Researcher: This site on a nucleotide pyrophosphohydrolase is a long, greasy helical surface with polar residues at both ends. How does a binder cover the grease while satisfying those polar groups?

The target is: MNFKMIANIPGSWTVQKQFEKVLEEILELKEAIALEDNKKILEEGLDVFQAILTLFKIIGIHNIREGLKEHNKKLRRRKWKLEKID

The starting design, a 93-residue minibinder, is: SDGWSIPELKTIIAQLKEIMQLFADFIAEIKRELKAKYAAGDDSPHTVELIPILEFVLGMNQFLLRQTQNLVAALEEEVEEKEEEEAAENGEH

Predicted complex (target, then binder):
């Protein structure tokens, strides 16, 4: 229920929605296992895998951009060019 | 914005730890299901097909748990770095 607390983080709507997607896919996989639906278990298992990796990319891409900004700040003093990373 | 703030990072870490618990519980559930299937010795075509699918899903969830742990560790290091940076900036006053 309290997963919506992330919704107040600036730029966080994509993270919050992807977090909710991960939880949804986990529940669907759990249901498929309980039903012993072999095809659906494999399908939902792959959906869980994709959903969590997408969440990691969203979180990691944002942090990578911040790290690169700090690194570029240092490299400007050394006359090194890092461009078009966006 | 310019990246996750310390409070935002801590919130993300807490939610990833909730996901880690769900993976751990789910892994335990899949292991119990597999143990029961192995012990029963059911060689029906459905069960023969189901077992390798469950084994694949188990391995996948174990892999995802490990990757989530690694991400949490990386984000916790980021929080420590940001907290040290703020302390140094405040100490310059």
């Amino acid at each position: 229920m309290n997963f919506k607390m992330i919704a107040n983080i600036p730029g966080s709507w994509t993270v919050q929605k992807q977090f909710e997607k991960v939880l949804e896919e986990i529940l669907e996989l759990k249901e498929a296992i309980a039903l012993e639906d072999n095809k659906k278990i494999l399908e939902e298992g792959l959906d869980v895998f994709q959903a969590i990796l997408t969440l990691f990319k969203i979180i990691g891409i944002h942090n990578i951009r911040e790290g690169l900004k700090e690194h570029n700040k240092k490299l400007r003093r050394r006359k090194w060019k890092l461009e078009k990373i966006d | 914005s310019d990246g996750w703030s310390i409070p935002e990072l801590k919130t993300i870490i807490a939610q990833l730890k909730e996901i880690m618990q769900l993976f751990a519980d789910f892994i335990a559930e899949i292991k119990r299901e597999l143990k029961a299937k192995y012990a029963a010795g059911d060689d029906s075509p459905h069960t023969v097909e189901l077992i390798p699918i469950l084994e694949f899903v188990l391995g996948m969830n174990q892999f995802l748990l490990r990757q989530t742990q690694n991400l949490v560790a990386a984000l916790e290091e980021e929080v420590e770095e940001k907290e040290e940076e703020e302390a140094a900036e405040n100490g310059e006053h």

Modeller: It lays two helices along that surface. All structures and binding effects here are computed, not measured.

Researcher: Is W4Y predicted to strengthen or weaken binding?

Modeller: Neither; predicted binding stays about the same. Trp4, in the binder's opening loop, rests against target Gly11, Val15, His62 and Asn63. Tyrosine keeps the last two and adds a backbone hydrogen bond to Asn63, perhaps offsetting the lost packing. Trp4 stays.

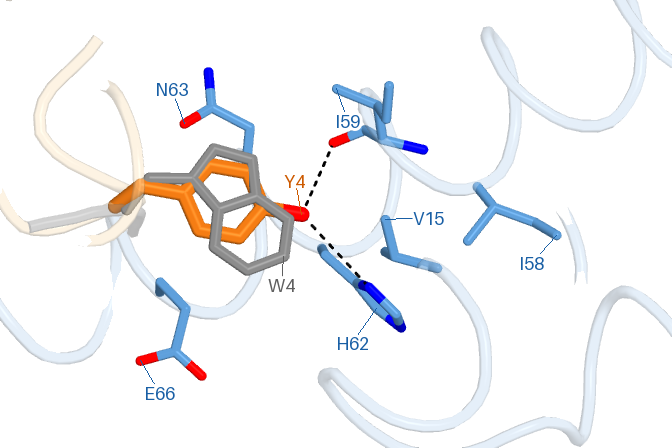
W4Y near target Val15, His62 and Asn63, with the old binder overlaid on the new pose, the old side chain gray, the new orange and target residues blue. The close-ups each come from a single predicted structure, whose polar contacts are dashed; the discussion ignores those that don't recur across predictions.

Researcher: Will the target be bound less tightly after H46Y+T68A?

Modeller: Yes, far less tightly, by prediction. On binder helix 2, His46 packs and hydrogen-bonds with target Glu36 and Asn38, while Thr68 touches target Phe56. The variant has no reliable pose, and neither substitution can be blamed alone.

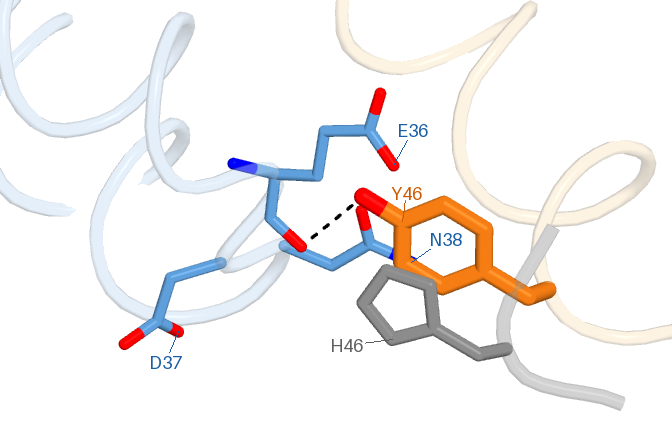
H46Y beside target Glu36, Asp37 and Asn38.

Researcher: Where does H46N land relative to the running best?

Modeller: Below it in predicted binding. Asparagine retains the hydrogen bonds to target Asn38 but loses the bond to Glu36's backbone and the packing on both residues. Histidine probably suits this spot because its ring supplies packing and polarity together.

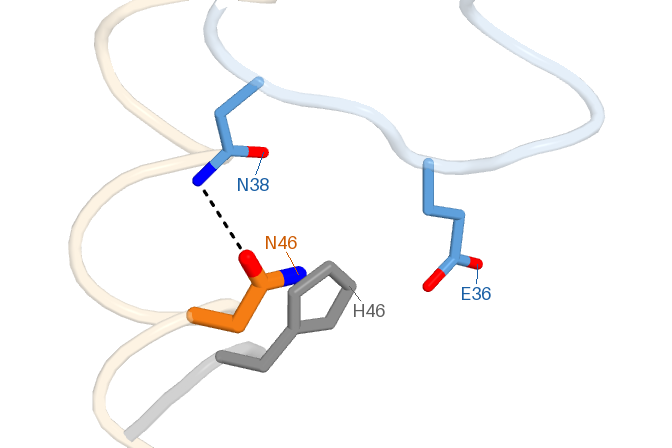
H46N with target Glu36 and Asn38.

Researcher: Is L54A expected to enhance or reduce affinity?

Modeller: It is expected to reduce it sharply. Leu54 on binder helix 2 meets target Ile33, and the alanine variant cannot be placed confidently. Shortening the side chain may leave a hydrophobic gap.

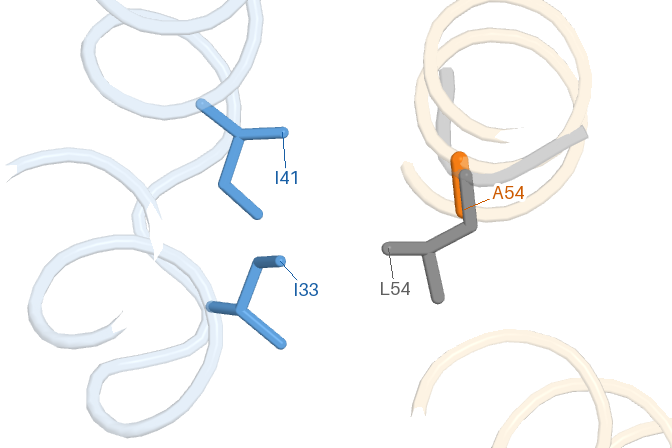
L54A near target Ile33 and Ile41.

Researcher: Is I53L an upgrade?

Modeller: More of a predicted sidegrade, so Ile53 stays. From binder helix 2 it contacts target Asn38, Ile41 and Leu42, whereas leucine reaches only Asn38. Binder Phe23 gains contact with target Ile26, which may compensate.

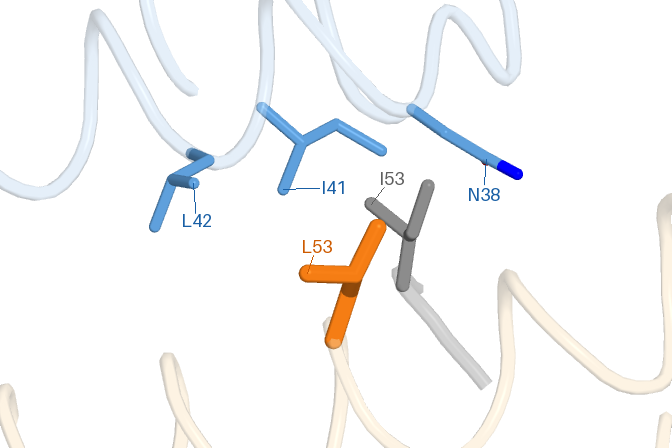
I53L against target Asn38, Ile41 and Leu42.

Researcher: Does D2S raise, lower or preserve binding?

Modeller: It raises predicted binding and enters the running best. In the binder's opening loop, aspartate grazes target His62 and Glu66; serine grazes Asn63, Glu66 and Glu70. Such faint contacts explain little, though removing a negative charge near glutamates plausibly eases repulsion.

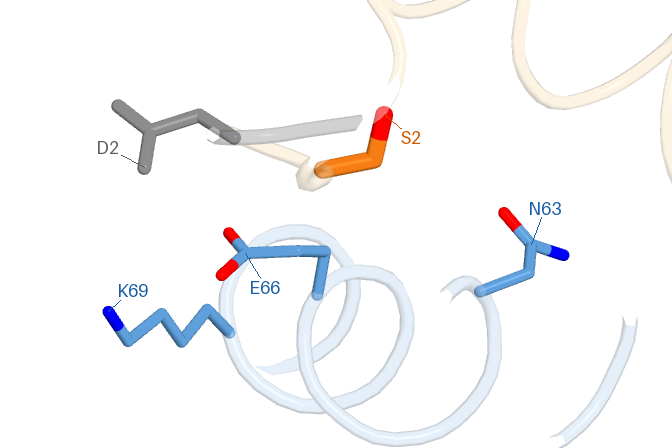
D2S near target Asn63, Glu66 and Lys69.

Researcher: Is L75Y predicted to strengthen or weaken binding?

Modeller: Predicted to weaken it greatly. Leu75 on binder helix 2 now only brushes target Ile59 and Asn63. Tyrosine packs against the first and hydrogen-bonds to the second, but binder Ile12 and Leu16 lose target Ile59, and binder Trp4 loses target Gly11. The ring seems to gain contacts at its neighbours' expense.

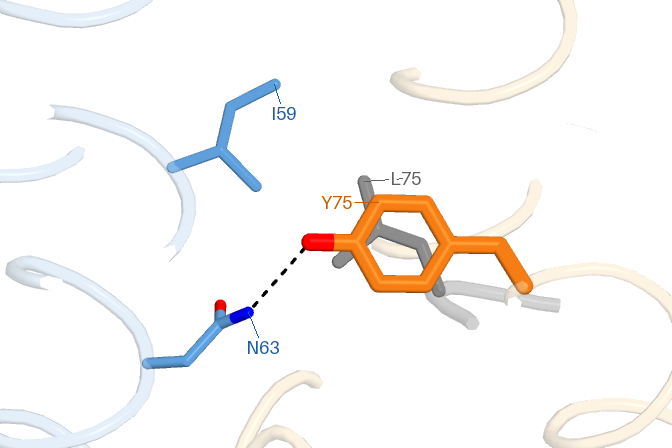
L75Y beside target Ile59 and Asn63.

Researcher: Will the target be held less tightly after L75D?

Modeller: Yes, much less tightly in the prediction, with no trustworthy pose. Aspartate would put a charge where leucine skirts target Ile59, and shielding it from water is probably costly. Leu75 stays.

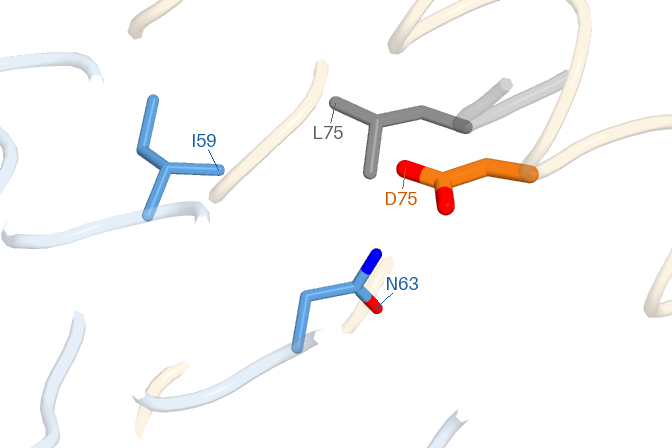
L75D overlaid on the earlier design's pose, near target Ile59 and Asn63.

Researcher: Where does Q15G land against the running best?

Modeller: Above it in predicted binding, so it is carried forward. Gln15 on binder helix 1 hydrogen-bonds to target Gln16 and leans on Phe19. Glycine merely skims target Ile6 and Phe19, and binder Trp4 loses target Gly11. These contacts do not explain the gain.

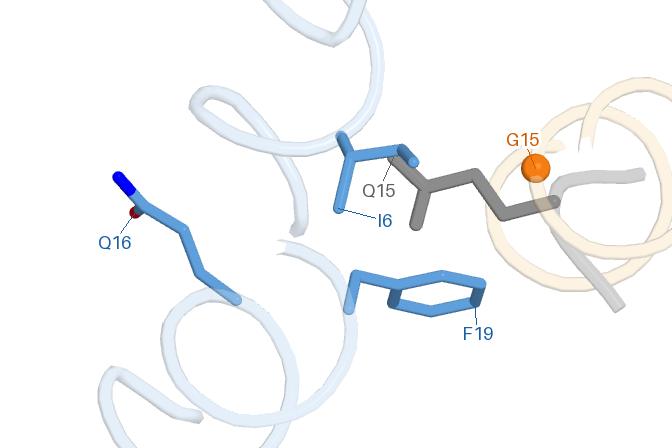
Q15G near target Ile6, Gln16 and Phe19.

Researcher: Should L16F+I53F enhance or reduce affinity?

Modeller: A large reduction is expected. Binder Leu16 on helix 1 fits against target Phe19 and Ile59, and binder Ile53 against target Asn38, Ile41 and Leu42. No dependable pose emerges with both rings. Crowding is plausible, but either substitution could be responsible.

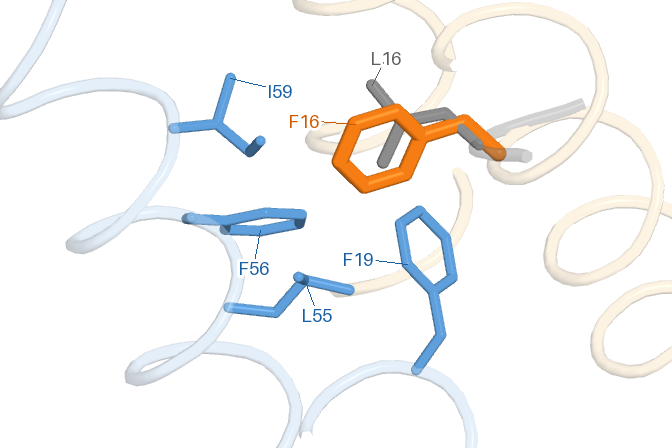
L16F among target Phe19, Leu55, Phe56 and Ile59.

Researcher: Is W4Q an upgrade?

Modeller: No, a steep predicted downgrade. Binder Trp4 here covers target Val15, His62 and Asn63 and hydrogen-bonds to Ile59's backbone. Glutamine keeps only His62, and binder Ser2 loses its packing on target Asn63. Since tyrosine is tolerated, an aromatic ring appears to matter.

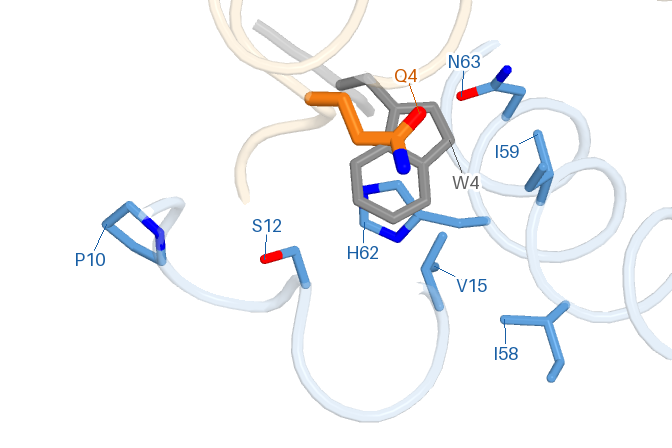
W4Q near target Val15, Ile59, His62 and Asn63.

Researcher: Does F26L raise, lower or preserve binding?

Modeller: It raises modelled binding and is kept. Phe26 on binder helix 1 spans target Leu29, Lys30 and Ile33; leucine touches only Leu29. Binder Ile12 gains target Ile6, while binder Trp4 trades target Val15 and the bond to Ile59 for packing on Ile59. The smaller side chain may let the helix settle more comfortably.

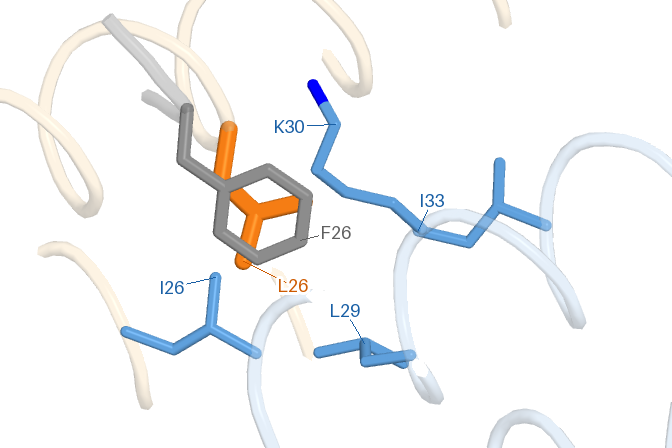
F26L beside target Ile26, Leu29, Lys30 and Ile33.

Researcher: Is F23L+E33R predicted to strengthen or weaken binding?

Modeller: Predicted to strengthen it, so both helix 1 substitutions join the running best. Binder Phe23 contacts target Ile26, Val48 and Ile52; leucine retains only Ile52. Binder Glu33 sits near the like-charged target Glu36, whereas arginine forms a salt bridge with it and lies against target Ile33. Elsewhere, binder Trp4 and Phe56 gain contacts while binder Ile12 and Ile19 lose some. Relieving repulsion is a plausible cause, but neither substitution is tested alone.

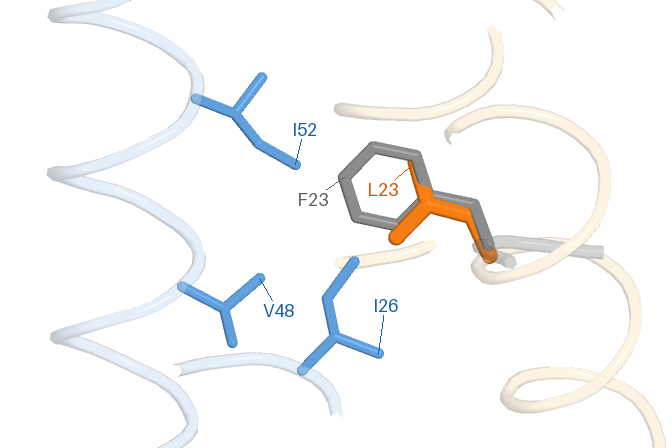
F23L near target Ile26, Val48 and Ile52.

Researcher: Will E18I loosen the hold on the target?

Modeller: No, the predicted hold is about equally tight. Glu18 on binder helix 1 touches target Met1, while isoleucine only grazes target Leu23, apparently burying little. Glu18 stays.

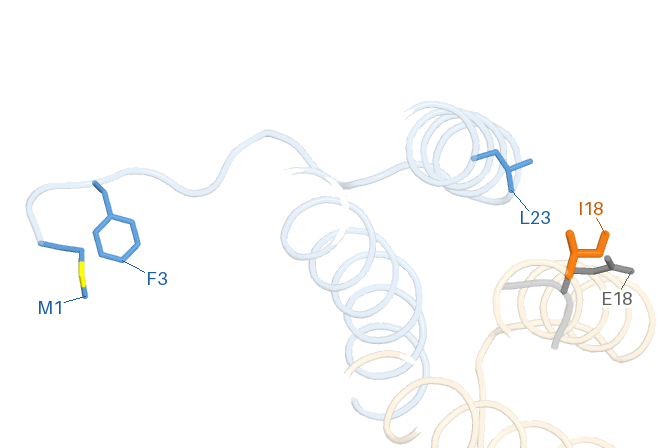
E18I near target Met1, Phe3 and Leu23.

Researcher: Where does G15K land relative to the running best?

Modeller: On par in predicted binding, so Gly15 stays. Glycine lightly touches target Phe3 and Phe19, and lysine lies against Phe19. A long side chain fits, so smallness alone is unlikely to explain glycine's advantage over glutamine.

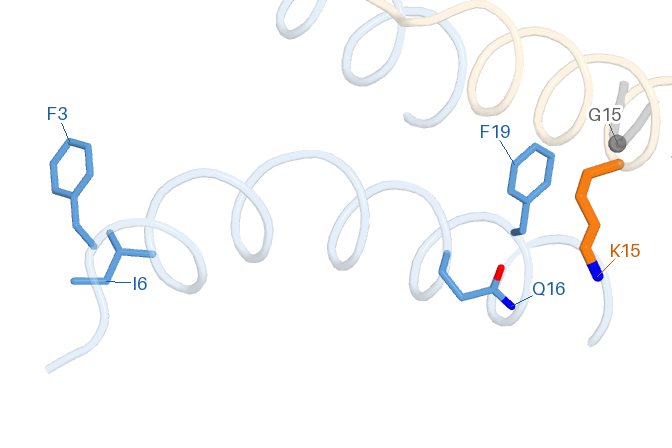
G15K with target Phe3, Ile6, Gln16 and Phe19.

Researcher: Is L22V expected to enhance or reduce affinity?

Modeller: It is expected to do neither, and Leu22 stays. From binder helix 1, leucine reaches target Met1 and Ile26; valine keeps only Ile26. Binder Ser2 loses its hydrogen bond to target Asn63, binder Leu26 its contact with target Leu29, and binder Arg33 its salt bridge. The contacts do not explain why these losses are tolerated.

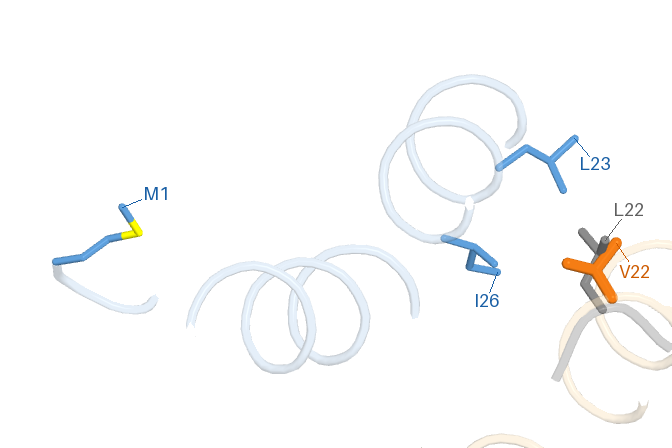
L22V near target Met1, Leu23 and Ile26.

Researcher: Which design is best overall?

Modeller: The one carrying D2S+Q15G+F23L+F26L+E33R, which is predicted to bind far better than the start and has a confidently modelled interface.

Its sequence is: SSGWSIPELKTIIAGLKEIMQLLADLIAEIKRRLKAKYAAGDDSPHTVELIPILEFVLGMNQFLLRQTQNLVAALEEEVEEKEEEEAAENGEH

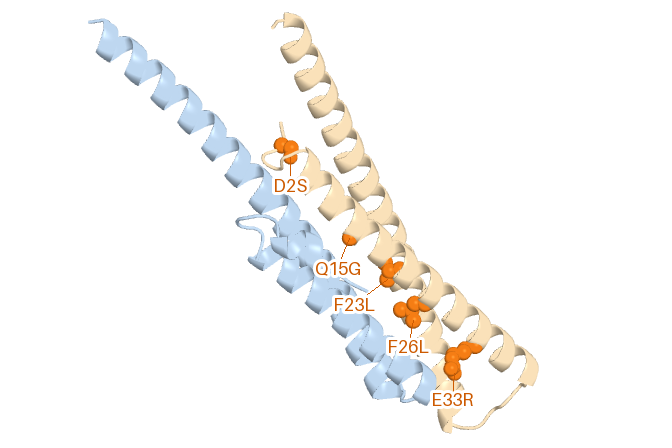
The final complex, with the target pale blue, the binder pale orange and side chains that differ from the start as orange spheres.

Researcher: What does this target want from a binder?

Modeller: The predictions favor a hydrophobic, largely aliphatic middle. Binder Ile12 and Leu16 cover target Ile59, binder Leu23 and Leu26 meet target Ile52 and Leu29, and binder Leu54 meets target Ile33, with isoleucine or leucine at binder position 53. Binder Met60, Phe63 and Leu64 cover target Phe49, though no trial tests them.

At one end, they favor an aromatic at binder position 4 against target His62 and Asn63, with serine over aspartate at position 2. At the other, they favor binder His46 against target Glu36 and Asn38, and arginine at binder position 33, at least alongside Leu23. Binder positions 15, 18 and 22 allow some variation.

In the binder, the predictions disfavor removing the ring at 4, asparagine at 46, alanine at 54, tyrosine or aspartate at 75, and the pairs H46Y+T68A and L16F+I53F.